User: A methionine lies amid the strands that form this site on a DUF306 domain-containing protein from Chlorobium. How does the nanobody meet it?

Target: MSKMVHDMNIHGWLDYRRFAVLLLSMLLLASGCSQQLSKPEQRKPLINTTWRAVEINGSRVMFLPGQKLDVSLVLYASGYIRGYTGCNSFMGSYSRTADLLRLTPADRTEMACSPVIMAREREFIKALRQVARYEISGAVLKLFSKDGSKVLELIAVRAS

Starting nanobody: QVQLQESGGGLVQPGGSLRLSCAASGRISSTDPMSWFRQAPGKEREFVAVAFGRGRGTFYADSVQGRFTVSRDDAKNTVYLQMNSLKPEDTAVYYCAILPWENDPGFKDYWGQGTQVTVSA

Here is the predicted structure of the unmutated complex.
Amino acid sequence: MSKMVHDMNIHGWLDYRRFAVLLLSMLLLASGCSQQLSKPEQRKPLINTTWRAVEINGSRVMFLPGQKLDVSLVLYASGYIRGYTGCNSFMGSYSRTADLLRLTPADRTEMACSPVIMAREREFIKALRQVARYEISGAVLKLFSKDGSKVLELIAVRAS
Amino acid sequence: QVQLQESGGGLVQPGGSLRLSCAASGRISSTDPMSWFRQAPGKEREFVAVAFGRGRGTFYADSVQGRFTVSRDDAKNTVYLQMNSLKPEDTAVYYCAILPWENDPGFKDYWGQGTQVTVSA
Repeated sequence: MSKMVHDMNIHGWLDYRRFAVLLLSMLLLASGCSQQLSKPEQRKPLINTTWRAVEINGSRVMFLPGQKLDVSLVLYASGYIRGYTGCNSFMGSYSRTADLLRLTPADRTEMACSPVIMAREREFIKALRQVARYEISGAVLKLFSKDGSKVLELIAVRAS
Repeated sequence: QVQLQESGGGLVQPGGSLRLSCAASGRISSTDPMSWFRQAPGKEREFVAVAFGRGRGTFYADSVQGRFTVSRDDAKNTVYLQMNSLKPEDTAVYYCAILPWENDPGFKDYWGQGTQVTVSA
């Protein structure tokens, strides 16, 4: 408190070299700031996360009239997958080695939905079968085909 | 509530066969998928096979494709796993499971207690 008058001083000068005081301030702020900003968005695990599809082959996934649940995918530690196409629930399996990923949707329920929802179901299932690699950044999962094209983008659904 | 009870495990030589059974009791639909999983010592539980029900077909993990056959008898609420050409790598506790379609009301997974399969000379 008593040093406020000196803070107005400038310096084009060596006084910057008194950055020991600034360093001390930065250390204290870094400790506090690391607590407030210290949690960069945590990279969500691939496994046991509910992933909501937001993009299929560059096209944004909108929640459509008549749709009951988000378009989704979950990969379980057991190698099993479940999800929802916007119309039908599906099950299948996957295999993973490092960033290589192969998804095998097996079967799905047989509900009939509007033509636009059924078309998106087909594109989603087709995109799942083309996946060869994945990347996760924070809560975003990107899925790529063998040629490097992004075929799907998904986001983690918050558990509560 | 659903209860699952596996049977038919045992000791078998490499190349041999076993047939596992899983009887389900309680409220079950013929459209509920019935699955087999296994867990070897020190490893994660892994998917083996699923019978989707009511004539919809079956699906297998790559490691067992062509050697294992899953089937069901809906009248008895029973799922079977015929295991042929068994390898030492198939040694595990085998679990039956009912994993309902995700859009079902009251979505809940049911698991059996497991039956040991040991493949060794």

Advisor: Binder P33, F52 and W101 gather around that residue, target M91, with each chain numbered sequentially. All structures and outcomes here are computed rather than measured, so real binding may differ.

User: With the starting design as the current lead, what happens to binding if we go with P33L and F52S?

Advisor: Predicted binding gets much weaker. P33 in CDR1 and F52 in CDR2 both rest on target M91, and the mutant has no reliable pose. Losing the aromatic ring may uncover the methionine, though either substitution could be responsible.

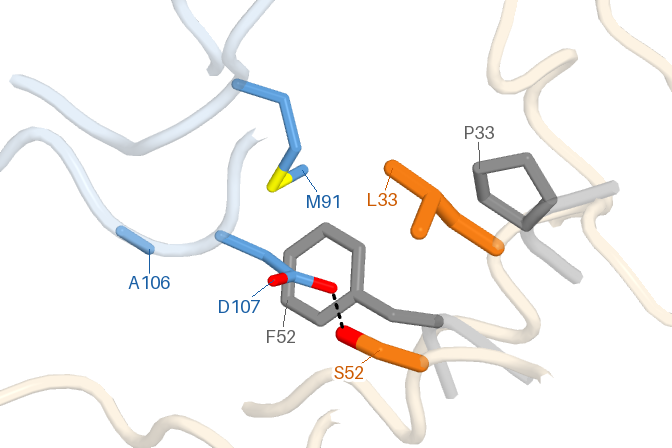
P33L and F52S, with old side chains gray, new ones orange, and target M91, A106 and D107 blue. The close-ups each come from a single predicted structure, whose polar contacts are dashed; the description keeps to bonds found in a majority of the models.

User: Do R56Y, L99D, E102Y and D109V disrupt association with the target?

Advisor: Yes, modelled association is severely disrupted. Binder R56 normally pairs with target D107 and E110, and binder D109 with target R82. Neither replacement can form those salt bridges, which may be why no convincing complex emerges.

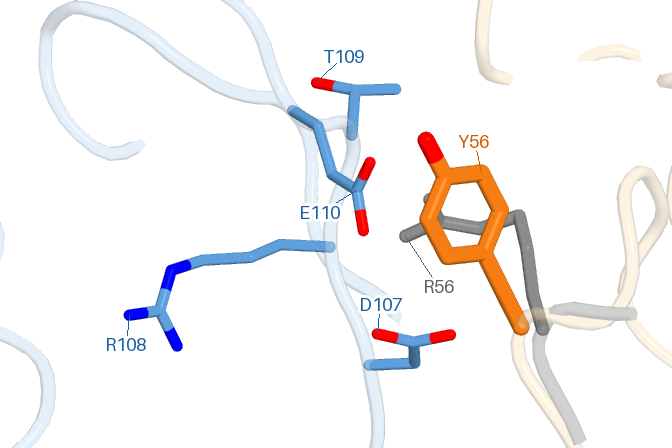
R56Y overlaid on the earlier pose, near target D107, R108, T109 and E110.

User: Good or bad for binding: F59Y, E102Y, F107W and D109Y?

Advisor: Very bad, by prediction, with no settled placement. In the current lead, F59 lies across target G92, S93, T104 and A106, while binder F107 and D109 hold target R82. Bulkier rings and a lost charge may both contribute.

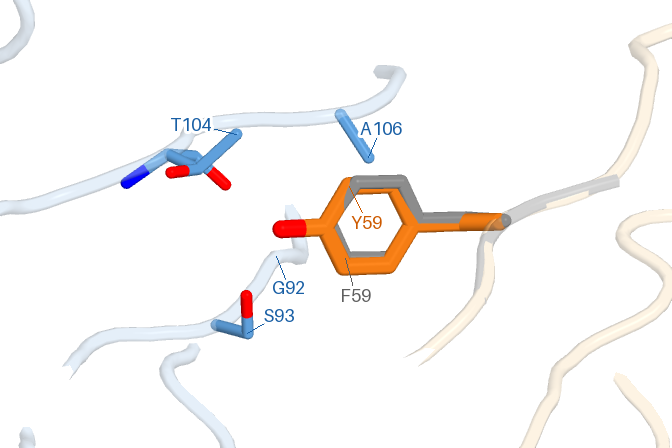
F59Y overlaid on the earlier pose, beside target G92, S93, T104 and A106.

User: Relative to the current lead, is the F52N mutant a tighter or a looser binder?

Advisor: It is predicted to be far looser. The phenylalanine covers target M91, A106 and D107, and with asparagine the pose becomes uncertain. A small polar amide probably cannot replace that broad nonpolar surface.

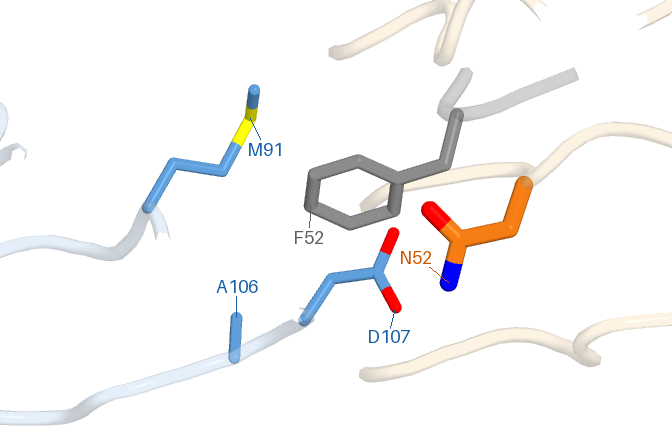
F52N beside target M91, A106 and D107.

User: What happens to binding with L99H and N103E?

Advisor: Computed binding gets weaker. In CDR3, histidine keeps the leucine's contact with target Y80 and adds M91, but glutamate loses the asparagine's hydrogen bonds to target S89. Binder D62 also loses its salt bridge to target R102, and binder W101 leaves target R108. The losses seem to outweigh the gain.

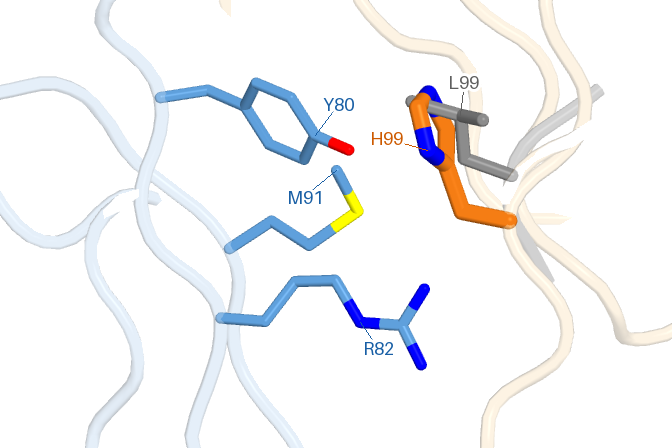
L99H among target Y80, R82 and M91.

User: Do L99D and D109E disrupt association?

Advisor: Yes, severe disruption is expected, and no dependable pose appears. Aspartate puts a charge where leucine meets the ring of target Y80. Glutamate keeps the charge that pairs with target R82, but its extra length may fit poorly.

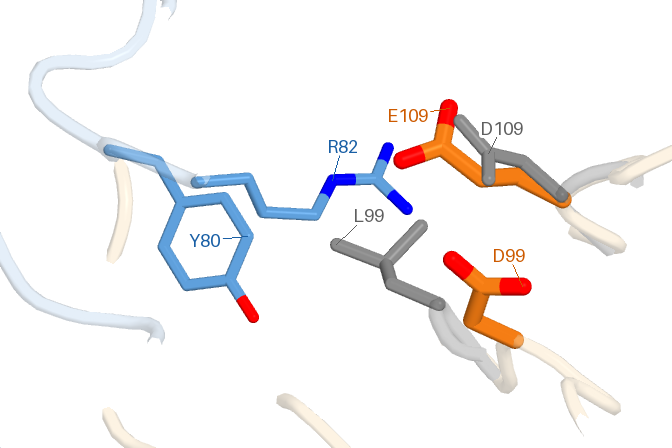
L99D and D109E overlaid on the earlier pose, with target Y80 and R82.

User: Is G57P good or bad for binding?

Advisor: Good, by prediction, and this mutant becomes the current lead. The CDR2 glycine has no lasting target contact, whereas proline rests against target D107. Proline also restricts the backbone, which may steady the loop.

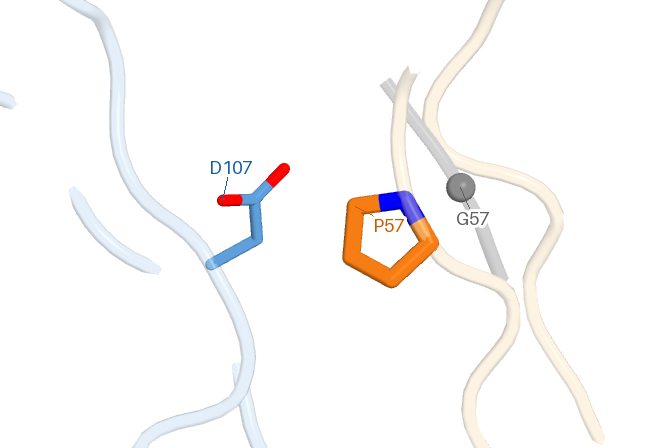
G57P beside target D107.

User: Is a mutant adding T31N, E102P, N103D and G106D tighter or looser?

Advisor: Tighter in the model, so all four carry forward. Binder E102 and N103 only graze the target in the G57P design. Now P102 sits against target R82, G83 and S89, while D103 meets target Y84, hydrogen-bonds to S89 and forms a salt bridge with K68. Binder F107 regains target R82, though binder W101 loses a backbone hydrogen bond to target S89. Positions 31 and 106 make no stable contact, so the middle pair is the likelier cause, but neither is isolated.

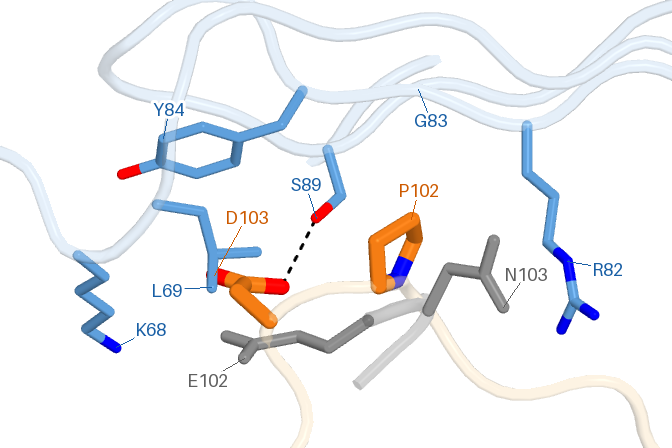
N103D and E102P, with the old binder overlaid on the new pose, near target K68, R82, G83, Y84 and S89.

User: What happens to binding if we add P100A and D104S?

Advisor: It is predicted to improve, and both join the current lead. The contacts do not explain why. Alanine keeps the backbone hydrogen bond to target R82, position 104 has no steady partner before or after, and binder W101 loses contact with target D107.

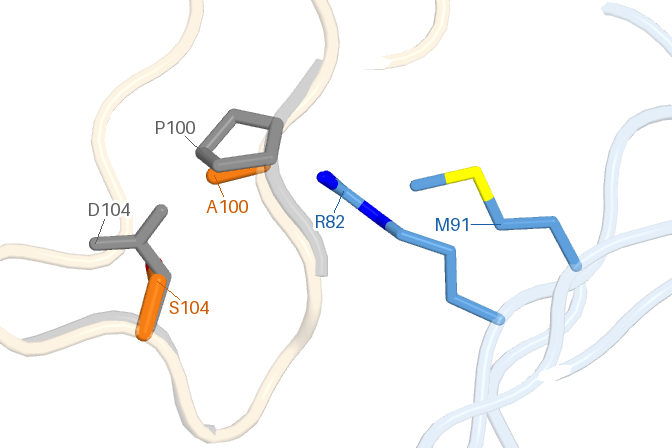
P100A and D104S with target R82 and M91.

User: Does W101F disrupt association?

Advisor: Yes, modelled association is disrupted. The CDR3 tryptophan spans target S89, F90, M91, R108 and T109, and phenylalanine keeps all but R108. The smaller ring apparently cannot cover the whole patch.

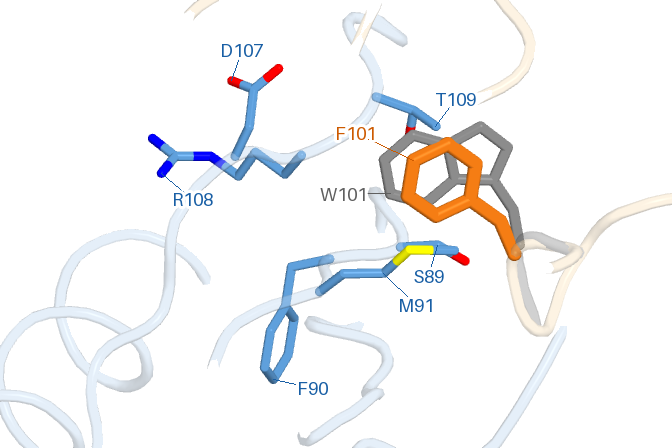
W101F among target S89, F90, M91, D107, R108 and T109.

User: Good or bad for binding: A100V and P102Y?

Advisor: Bad, according to the prediction. Valine preserves the backbone bond to target R82. Tyrosine gives up target S89 but reaches L69, S72 and Y84, hydrogen-bonding to S72, while binder P57 loses target D107. The new contacts may not repay the added bulk or the loss of proline's rigidity.

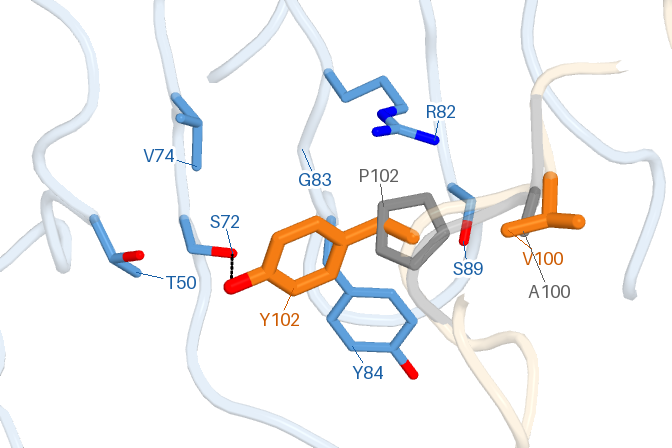
P102Y and A100V near target S72, R82, G83, Y84 and S89.

User: Is the mutant with F52W, R56T, F59Y and P102T tighter or looser than the current lead?

Advisor: Much looser, as computed, with no trustworthy pose. Both CDR2 rings beside target A106 grow, threonine cannot reproduce the arginine's salt bridge to target D107, and CDR3 loses a proline. Any of these could matter.

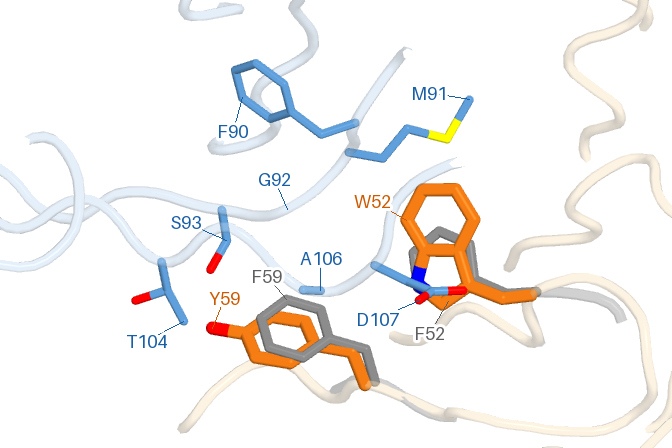
F59Y and F52W overlaid on the earlier pose, near target M91, G92, S93, T104, A106 and D107.

User: What happens to binding with R56K, L99G, F107R and D109N?

Advisor: Expected binding gets far weaker, and the nanobody's placement is unresolved. Lysine keeps its predecessor's charge, but glycine removes the side chain lying on target Y80. Target R82 would lose its aromatic and acidic partners and face another arginine, plausibly causing repulsion.

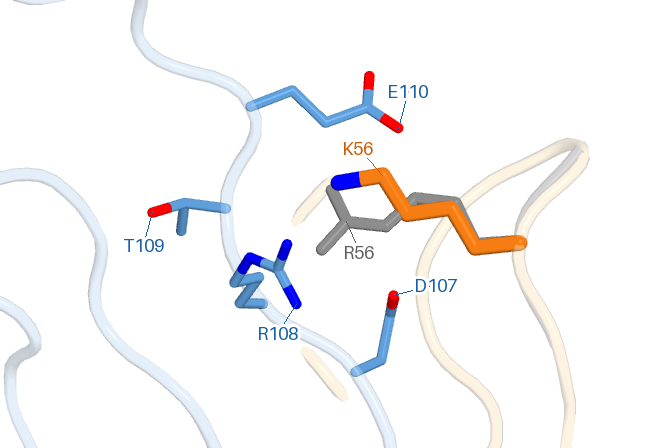
R56K overlaid on the earlier pose, near target D107, R108, T109 and E110.

User: Do A100D and W101L disrupt association?

Advisor: Yes, severely in the prediction, which finds no clear binding arrangement. Leucine probably covers too little of the patch around target M91, consistent with W101F. Aspartate may add its own cost at a position that bonds to target R82 through the backbone.

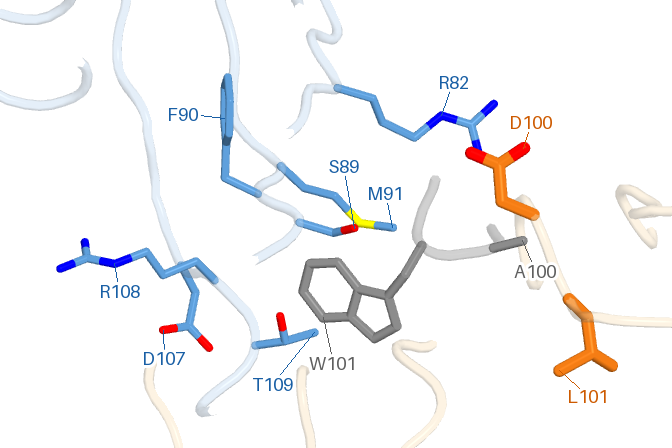
W101L and A100D overlaid on the earlier pose, near target R82, S89, F90, M91, R108 and T109.

User: Are A100P and D103N good or bad for binding?

Advisor: Very bad, as modelled, although both restore starting residues. Contacts with target R82, Y84 and S89 persist, and binder R56 and W101 even regain target E110 and D107, respectively. The contacts leave this unexplained, though loop shape or the lost charge might matter.

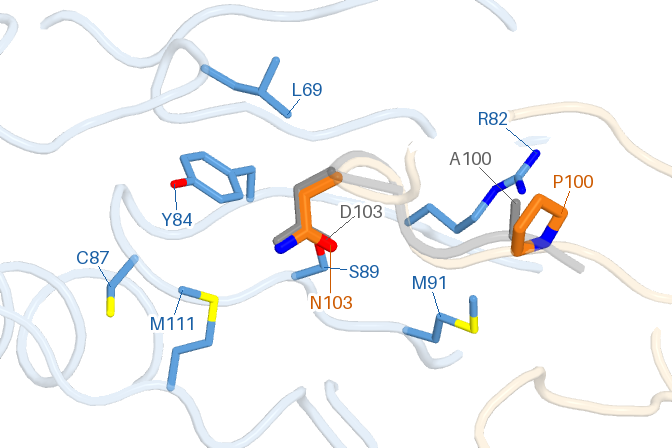
D103N and A100P near target R82, Y84, S89 and M91.

User: Is the D103K mutant a tighter or a looser binder?

Advisor: Far looser, by prediction, with no credible pose. The aspartate lies against target Y84 and hydrogen-bonds to S89. Lysine is longer and oppositely charged, so it may fit badly or repel target K68, although the aspartate's salt bridge to K68 does not persist in the current lead.

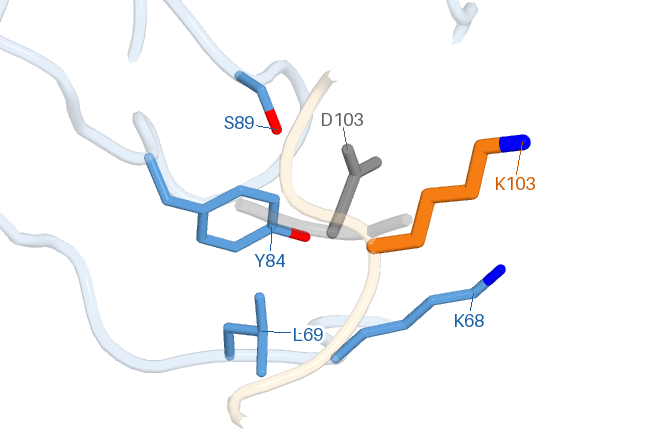
D103K near target K68, L69, Y84 and S89.

User: Which design comes out best overall?

Advisor: The one carrying T31N, G57P, P100A, E102P, N103D, D104S and G106D. It is predicted to bind far better than the start, with a confidently modelled interface.

Its sequence: QVQLQESGGGLVQPGGSLRLSCAASGRISSNDPMSWFRQAPGKEREFVAVAFGRGRPTFYADSVQGRFTVSRDDAKNTVYLQMNSLKPEDTAVYYCAILAWPDSPDFKDYWGQGTQVTVSA

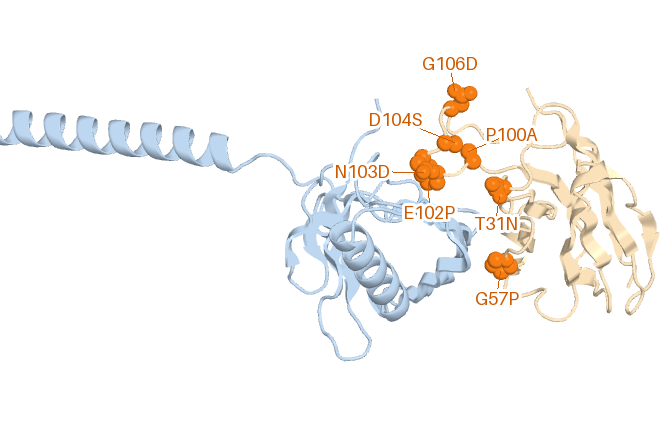
The whole final complex, with the target pale blue, the binder pale orange and side chains that differ from the start as orange spheres.

User: What does this target want from a binder?

Advisor: The predictions favor aromatic cover around target M91, with phenylalanine at binder position 52 and tryptophan at 101. They also favor proline at 57 against target D107, and aspartate at 103 beside target Y84 and S89. Single substitutions support each of these choices.

Grouped substitutions more tentatively favor leucine at 99 on target Y80, arginine at 56 for target D107, and phenylalanine at 59 across the strands. Around target R82, they favor binder A100, P102, F107 and an aspartate at 109. The nanobody's framework contributes too, though untested, with F37 and F47 on target Y80 and D62 paired with target R102.

The predictions argue against shrinking the rings at 52 and 101 or placing lysine at 103. Less certainly, they disfavor an acid at 99, added bulk at 100 and 102, and removing the charged partners of target D107 and R82.